The binder covered a mostly helical surface near the C-terminus of the bacterial UPF0122 protein D7V82_03080. There, two helices and the loop between them presented a band of leucine, valine and isoleucine side chains, along with a tryptophan and several charged residues.

The target sequence was: MMEQTRKGEGLEERIELSLLYDFYGALLKENQQRMFEASVLEDYNFTEIAEEEGISRQGAYDAIKRAAKQLRVYEEKLGLVAKFERQKELVKALHNELQGLGVPEEEERWKRVFKILEDILEE

The starting design, a 68-residue minibinder, was: SSPAERKRKLREVMQVILEVLKQEKGIDPEELREAIKRIVRKLAELLGVEDEEDIEEVIQEALDEMFN

The predicted pose of the binder on its target:
Amino acid sequence: MMEQTRKGEGLEERIELSLLYDFYGALLKENQQRMFEASVLEDYNFTEIAEEEGISRQGAYDAIKRAAKQLRVYEEKLGLVAKFERQKELVKALHNELQGLGVPEEEERWKRVFKILEDILEE
Amino acid sequence: SSPAERKRKLREVMQVILEVLKQEKGIDPEELREAIKRIVRKLAELLGVEDEEDIEEVIQEALDEMFN
């Protein structure tokens, strides 16, 4: 099971699904959002979710699985998570370039450079 | 944003970085020259500057400011 698997096996998938939800969760129907959040973000089991939503345990599982598939389809088409991850890689590489040149990690100068980058990238 | 605006932002961020680099002593000039080129290209990708002529122009401007 995706969310209720053995410790360690589902962590990477839960991180992936959480990122997908950050970018695309608003595109899901409201009941899907509730169930997905309960399962993936808050770690409720399917029995608890089914009771809260007034549906069968299988129904909750199927709805959450369908929501996860929909989120992945959005990422296949839009690539926003991949773009975000690439941007993180580039910022990290930039940090390493400056550190390798001996630029001190003085908090104000570092913060100013990367604060400007963050502001520009959010546009 | 427009390509011209993205190029302006690239210059803006690069100017801040150059001011930081000017305060560092003892950086090997050849190492610094190559690092500046890599930095501009990383910033260009981050900011969406895709025109190679624009990227090379910003590289040359940065090198001129640091070394000329």

All structures and binding outcomes described here were computed, and none was measured. Each candidate was made from the best design so far, called the baseline, and compared with it.

The first candidate combined R38M and K42L in the binder's second helix. Arg38 and Lys42 both formed salt bridges with target Glu97, and Lys42 also lay against target Leu90 and Ala93. The pair was predicted to be beneficial and became the baseline. Met38 still touched Glu97, while Leu42 met target Ala93 and Leu94. Better hydrophobic packing may have outweighed the lost salt bridges, although neither mutation was tested alone.

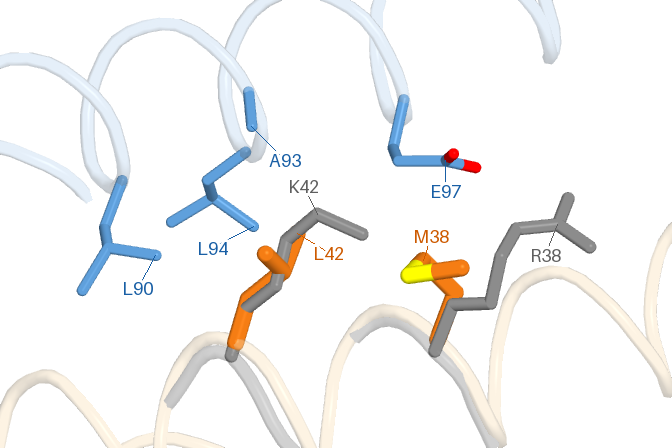
K42L and R38M near Leu90, Ala93, Leu94 and Glu97, with old side chains gray, new ones orange and target residues blue. These views use one predicted model apiece and draw its polar contacts as dashes; the text goes by what most predictions agree on, which may be fewer bonds.

Next came V16Q and E45S. Binder Val16 rested on target Val113, and binder Glu45 paired with target Arg86 while touching Leu90. This candidate was predicted to be strongly deleterious. No reliable binding pose emerged, so either a polar amide in a hydrophobic contact or the loss of a salt bridge could have been responsible.

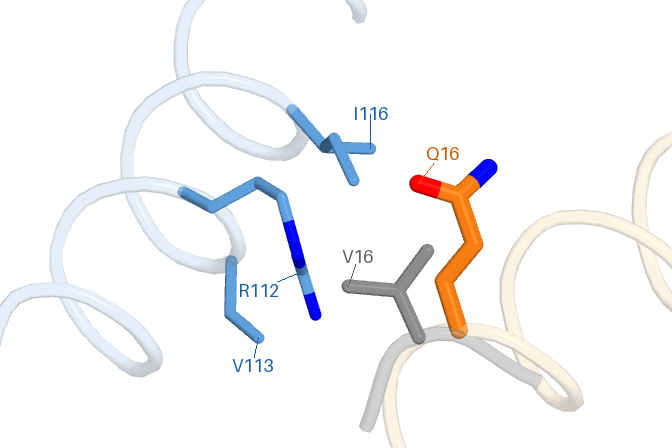
V16Q beside target Arg112, Val113 and Ile116.

L21H and L42Y replaced a leucine that grazed target Leu98, Leu101 and Val103 and another that sat on Ala93 and Leu94. The predicted effect was severely deleterious, and the binder could not be placed with confidence. Tyrosine may have been too bulky, or histidine too polar.

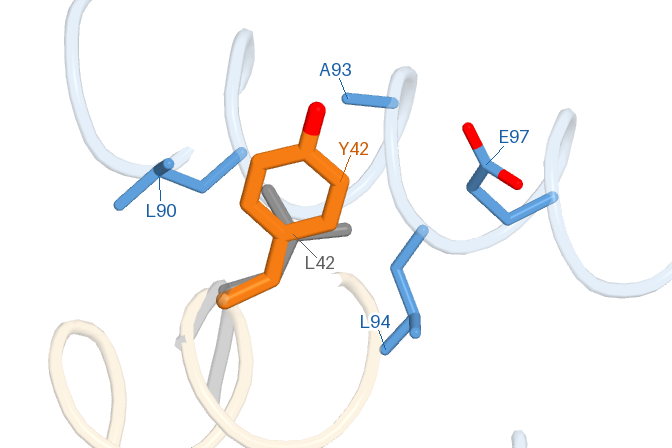
L42Y with target Leu90, Ala93, Leu94 and Glu97.

V13I enlarged a first-helix valine that contacted target Leu117. It was predicted to be deleterious, even though Ile13 reached target Ile116 and Ile120 as well as Leu117. The contacts did not explain this result.

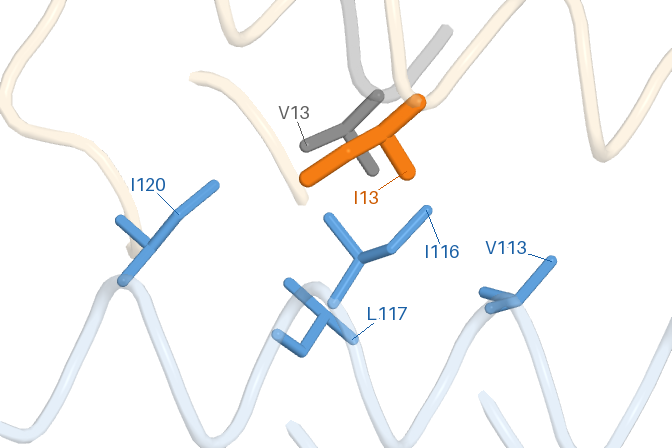
V13I among target Val113, Ile116, Leu117 and Ile120.

E31I and E45W removed two binder glutamates, the first lying against target Leu101 and the second against Arg86 and Leu90. Together they were predicted to be strongly deleterious and left no trustworthy pose. As with E45S, the salt bridge to Arg86 was no longer possible, which suggested a role for Glu45, but a second mutation confounded each case.

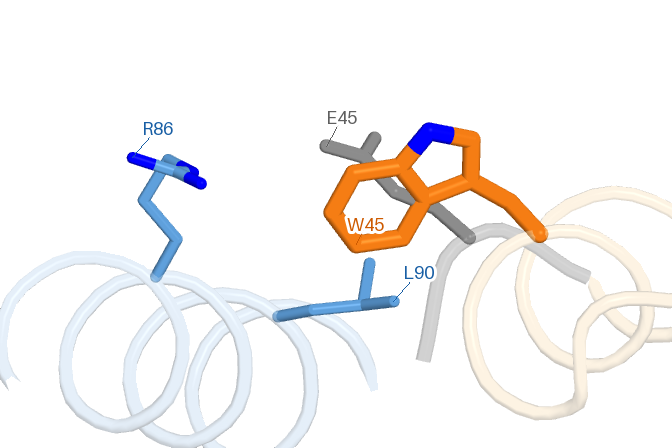
E45W next to target Arg86 and Leu90.

L10Q changed a first-helix leucine with no stable target contact, and the accompanying M38R reverted the methionine lying on target Glu97. This combination was predicted to be beneficial and was carried forward. Arg38 regained its salt bridge, Gln10 made no lasting target contact, and binder Leu21 and Leu46 gained packing on target Leu101 and Leu117, respectively. Restored charge pairing was a plausible cause, though an indirect effect of Gln10 could not be excluded.

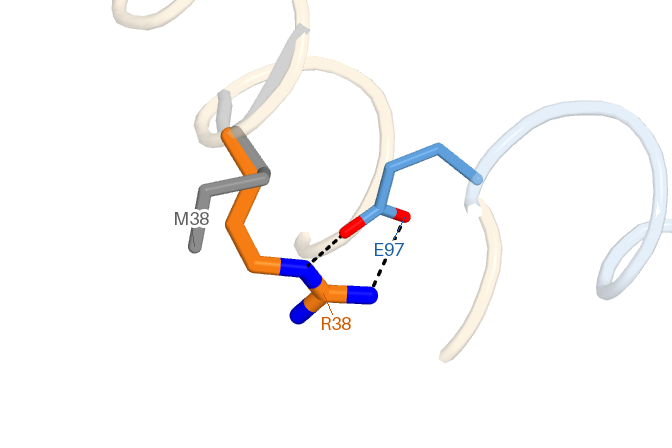
M38R facing target Glu97.

V20E placed an acid in the first helix where valine had touched target Val103 and Arg109. Predicted to be beneficial, it joined the baseline. Glu20 formed a salt bridge and a backbone hydrogen bond with Arg109 and lay against target Trp110 and Val113. Binder Val13 and Val16 also gained contact with target Ile116. The gain could have come from charge complementarity, or from a better fit once the branched valine was gone.

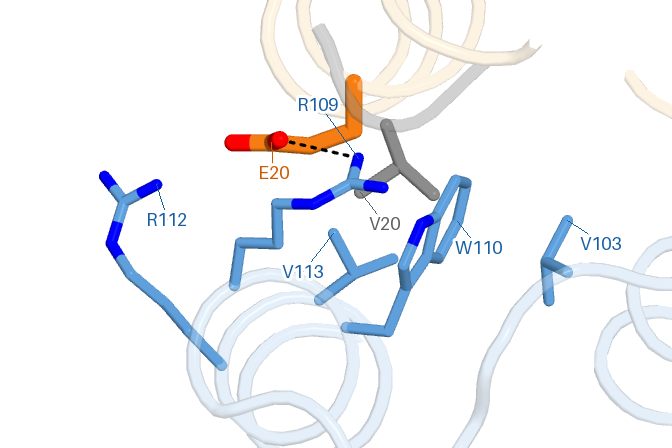
V20E amid target Val103, Arg109, Trp110, Arg112 and Val113.

In the binder's loop, E24K reversed the charge of a glutamate that touched target Pro104, paired with Arg109 and hydrogen-bonded to Trp110. The reversal was predicted to be strongly deleterious. Lys24 turned to target Gly102 and Val103, bonding to the glycine backbone, and binder Glu20 lost its backbone hydrogen bond. Lysine probably suited neither the positive arginine nor the indole NH, which needs an acceptor.

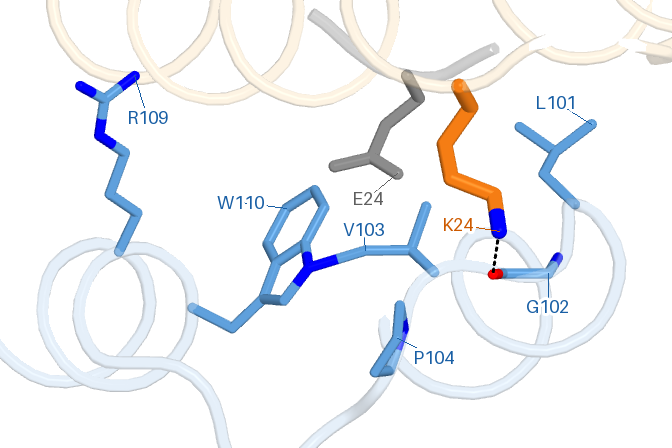
E24K with target Gly102, Val103, Pro104, Arg109 and Trp110.

E20A was then paired with I39M. Binder Glu20 engaged target Arg109, Trp110 and Val113, while binder Ile39 sat among target Leu94, Glu97 and Leu98. The outcome was predicted to be neutral, and the baseline was kept. Ala20 still touched Arg109 and Trp110, and Met39 retained the isoleucine's partners. Unless methionine compensated, the salt bridge from position 20 was dispensable.

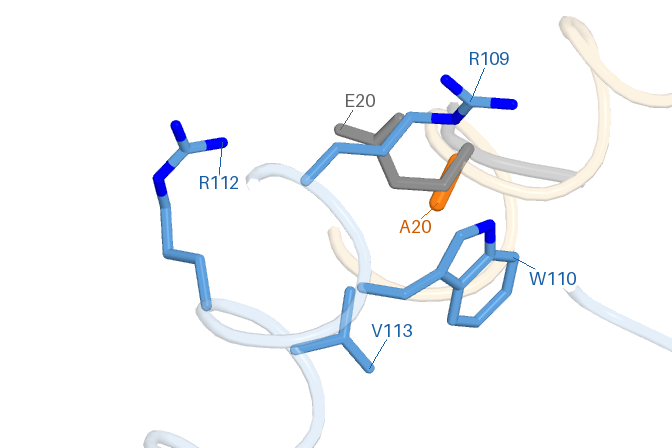
E20A near target Arg109, Trp110, Arg112 and Val113.

A35E and L46W enlarged two second-helix residues, an alanine on target Leu101 and a leucine among target Gln87, Leu90, Val91 and Ile120. A large deleterious effect was predicted. Glu35 stayed on Leu101, while Trp46 hydrogen-bonded to Gln87 and contacted Val91, Leu94, Leu117 and Ile120. Binder Val16 and Glu20 lost contacts, suggesting that the indole disturbed the overall fit, although an acid against leucine may also have been costly.

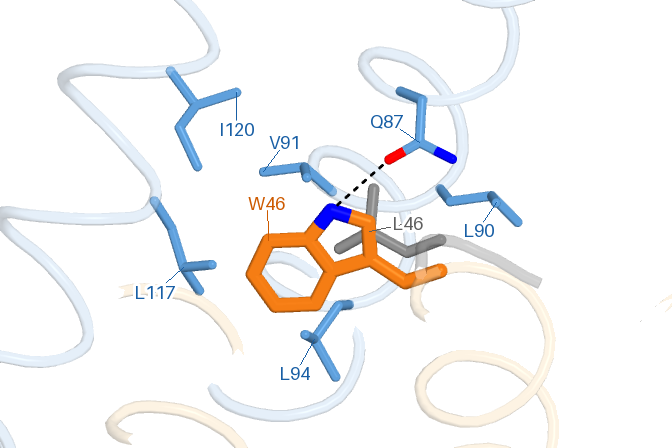
L46W among target Gln87, Leu90, Val91, Leu94, Leu117 and Ile120.

Two binder isoleucines were exchanged in I27M and I39Y, one touching target Leu101 and the other Leu94, Glu97 and Leu98. The candidate was predicted to be highly deleterious. Met27 only brushed Leu101, and although Tyr39 kept the same neighbors, the binder shifted. The ring may have needed more room than the site offered, with weaker loop packing adding to the cost.

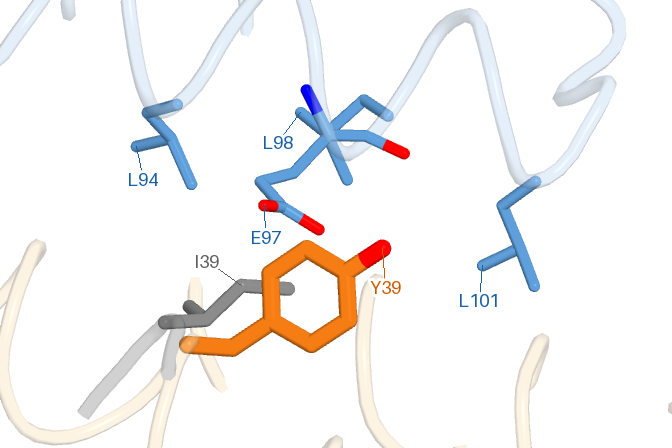
I39Y beside target Leu94, Glu97, Leu98 and Leu101.

I39R altered only the isoleucine seated on target Leu94, Glu97 and Leu98. It was predicted to be strongly deleterious. The binder adopted a different pose, in which Arg39 hydrogen-bonded to the backbone of target Leu27 and Leu28. The original leucine-lined site apparently could not accommodate a long, charged side chain, despite the nearby glutamate.

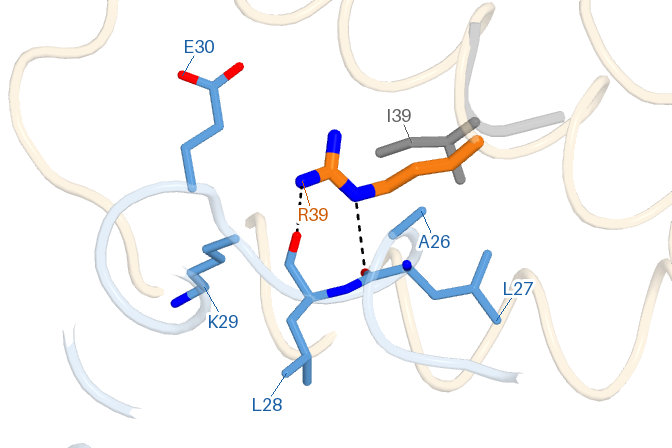
I39R near target Ala26 to Glu30, with the old binder laid onto the new pose.

E20I substituted a hydrophobic residue for the glutamate facing target Arg109, Trp110 and Val113. Its predicted effect was severely deleterious. Ile20 contacted target Val103 and Arg109, as valine had, while binder Leu21 and Glu24 both lost Trp110. Since alanine had been tolerated in a double mutant, a bulky β-branched side chain seemed a likelier problem than the missing charge.

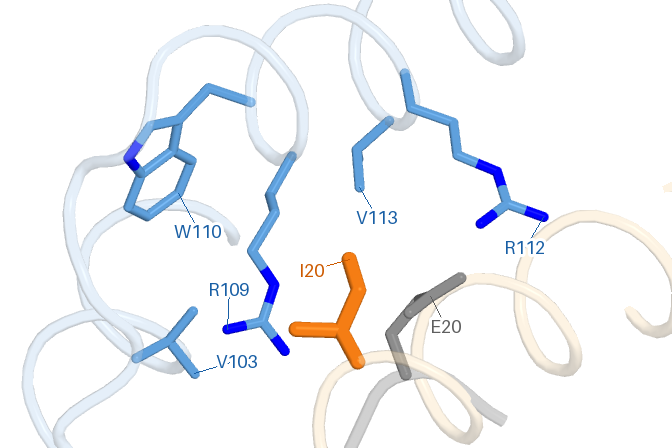
E20I with target Val103, Arg109, Trp110, Arg112 and Val113.

L21Y and I39L changed the binder leucine now resting on target Trp110 and the isoleucine on Leu94, Glu97 and Leu98. This pair was predicted to be strongly deleterious. Tyr21 moved to target Leu98 and Leu101, Leu39 no longer reached Leu94, and binder Glu24 lost its bond to Trp110. Poorer packing at either site could have accounted for the decline.

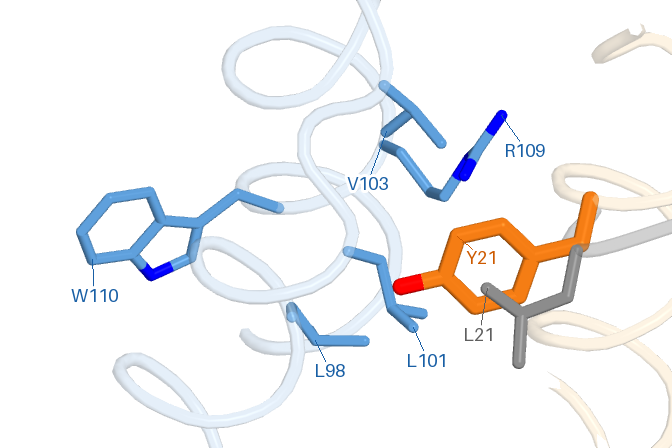
L21Y among target Leu98, Leu101, Val103, Arg109 and Trp110.

E24Q and E31Q converted two binder acids to amides. Glu24 engaged target Pro104, Arg109 and Trp110, whereas Glu31 scarcely reached Leu101. The mutations were predicted to be neutral and were not retained. Gln24 lost the salt bridge but kept Pro104 and the Trp110 hydrogen bond, and Gln31 lay on Leu101 and bonded to the backbone of target Gly100. Accepting a hydrogen bond may have mattered more than charge at position 24, or Gln31 may have offset a loss.

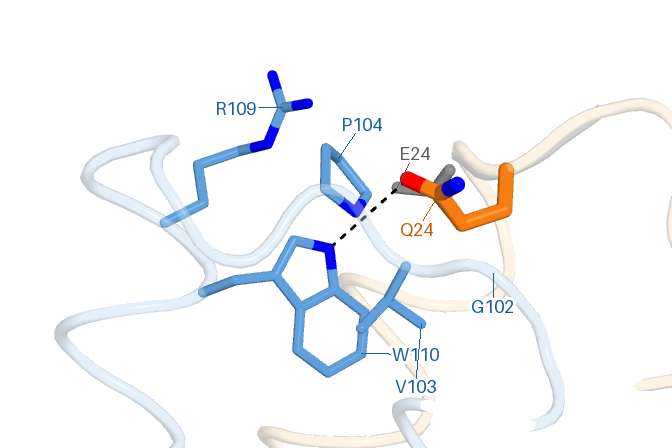
E24Q beside target Gly102, Val103, Pro104, Arg109 and Trp110.

L32S shortened a second-helix leucine in marginal contact with target Leu101. The change was predicted to be deleterious. Ser32 remained just as peripheral, but binder Val16, Glu20 and Leu47 lost contacts elsewhere. The leucine may therefore have helped to hold the binder's own helices in position.

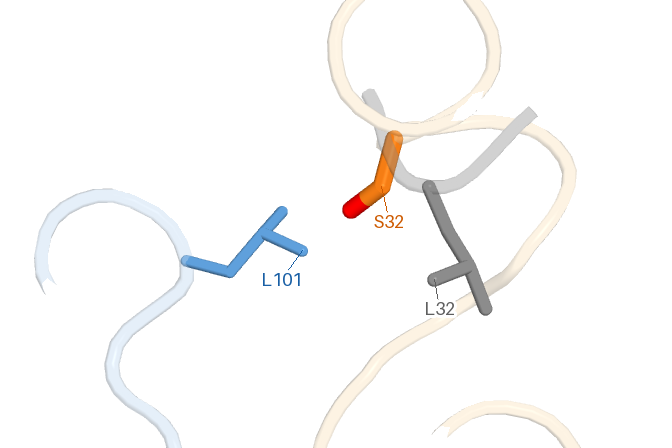
L32S near target Leu101.

E20N and R38N put asparagine in place of the binder residues that formed salt bridges with target Arg109 and Glu97. A neutral effect was predicted, leaving the baseline unchanged. Asn20 hydrogen-bonded with Arg109 and still touched target Trp110, while Asn38 hydrogen-bonded to Glu97. Uncharged polar contacts apparently could stand in for both ion pairs.

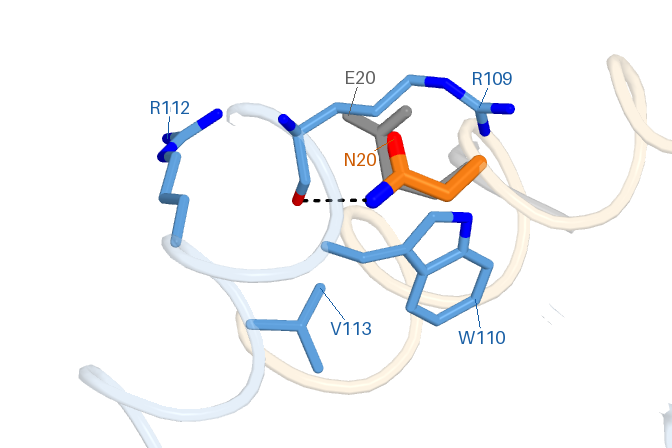
E20N facing target Arg109, Trp110, Arg112 and Val113.

L21F introduced an aromatic ring where binder Leu21 met target Trp110. It was predicted to be strongly deleterious. Phe21 settled on target Leu101 and Val103 instead, and binder Glu20 lost its packing and backbone hydrogen bond with Arg109. Tyrosine had also left Trp110, so a ring at this position probably fitted poorly beside the tryptophan.

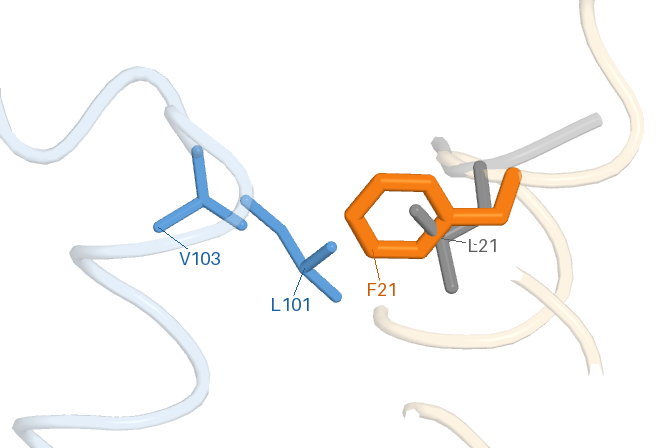
L21F near target Leu101 and Val103, with the old binder laid onto the new pose.

The best design overall was the seventh candidate, which carried L10Q, V20E and K42L. Together these mutations were predicted to be strongly beneficial relative to the start, and the interface was modelled with confidence.

Its sequence was: SSPAERKRKQREVMQVILEELKQEKGIDPEELREAIKRIVRLLAELLGVEDEEDIEEVIQEALDEMFN

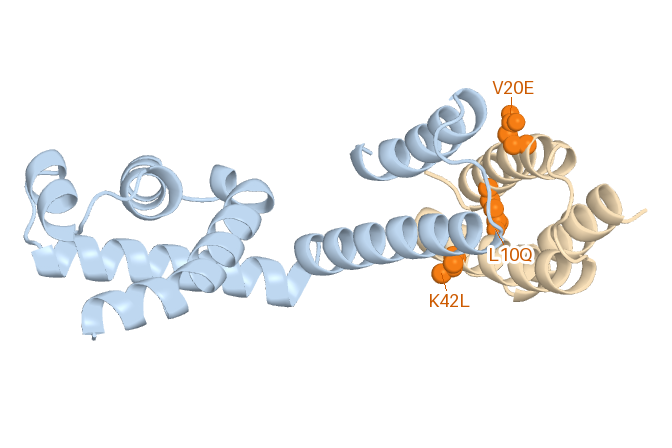
The final complex, with the target pale blue, the binder pale orange and side chains that differ from the start as orange spheres.

On this target, the predictions favored a binder with moderately sized aliphatic side chains along the hydrophobic band. Binder Ile39 and Leu42 covered the area around target Leu94, Leu46 and Leu47 met target Ile120, Val13 and Val16 lay on target Ile116, and Ile27 and Ala35 touched target Leu101. Around target Arg109 and Trp110, the preferred binder residues were leucine at 21, glutamate at 20 and a hydrogen-bond acceptor at 24, with alanine or asparagine tolerated at 20 in double mutants. Binder Arg38 and Glu45 supplied polar partners for target Glu97 and Arg86.

Single mutations argued against β-branched hydrophobic residues at 20, phenylalanine at 21, positive charge at 24 or 39, isoleucine at 13 and serine at 32. Aromatic residues at 39, 42, 45 and 46 were also disfavored, though only tested alongside other mutations. Overall, the predictions favored side chains that preserved the fit around Trp110 and Leu94 over those that simply added bulk.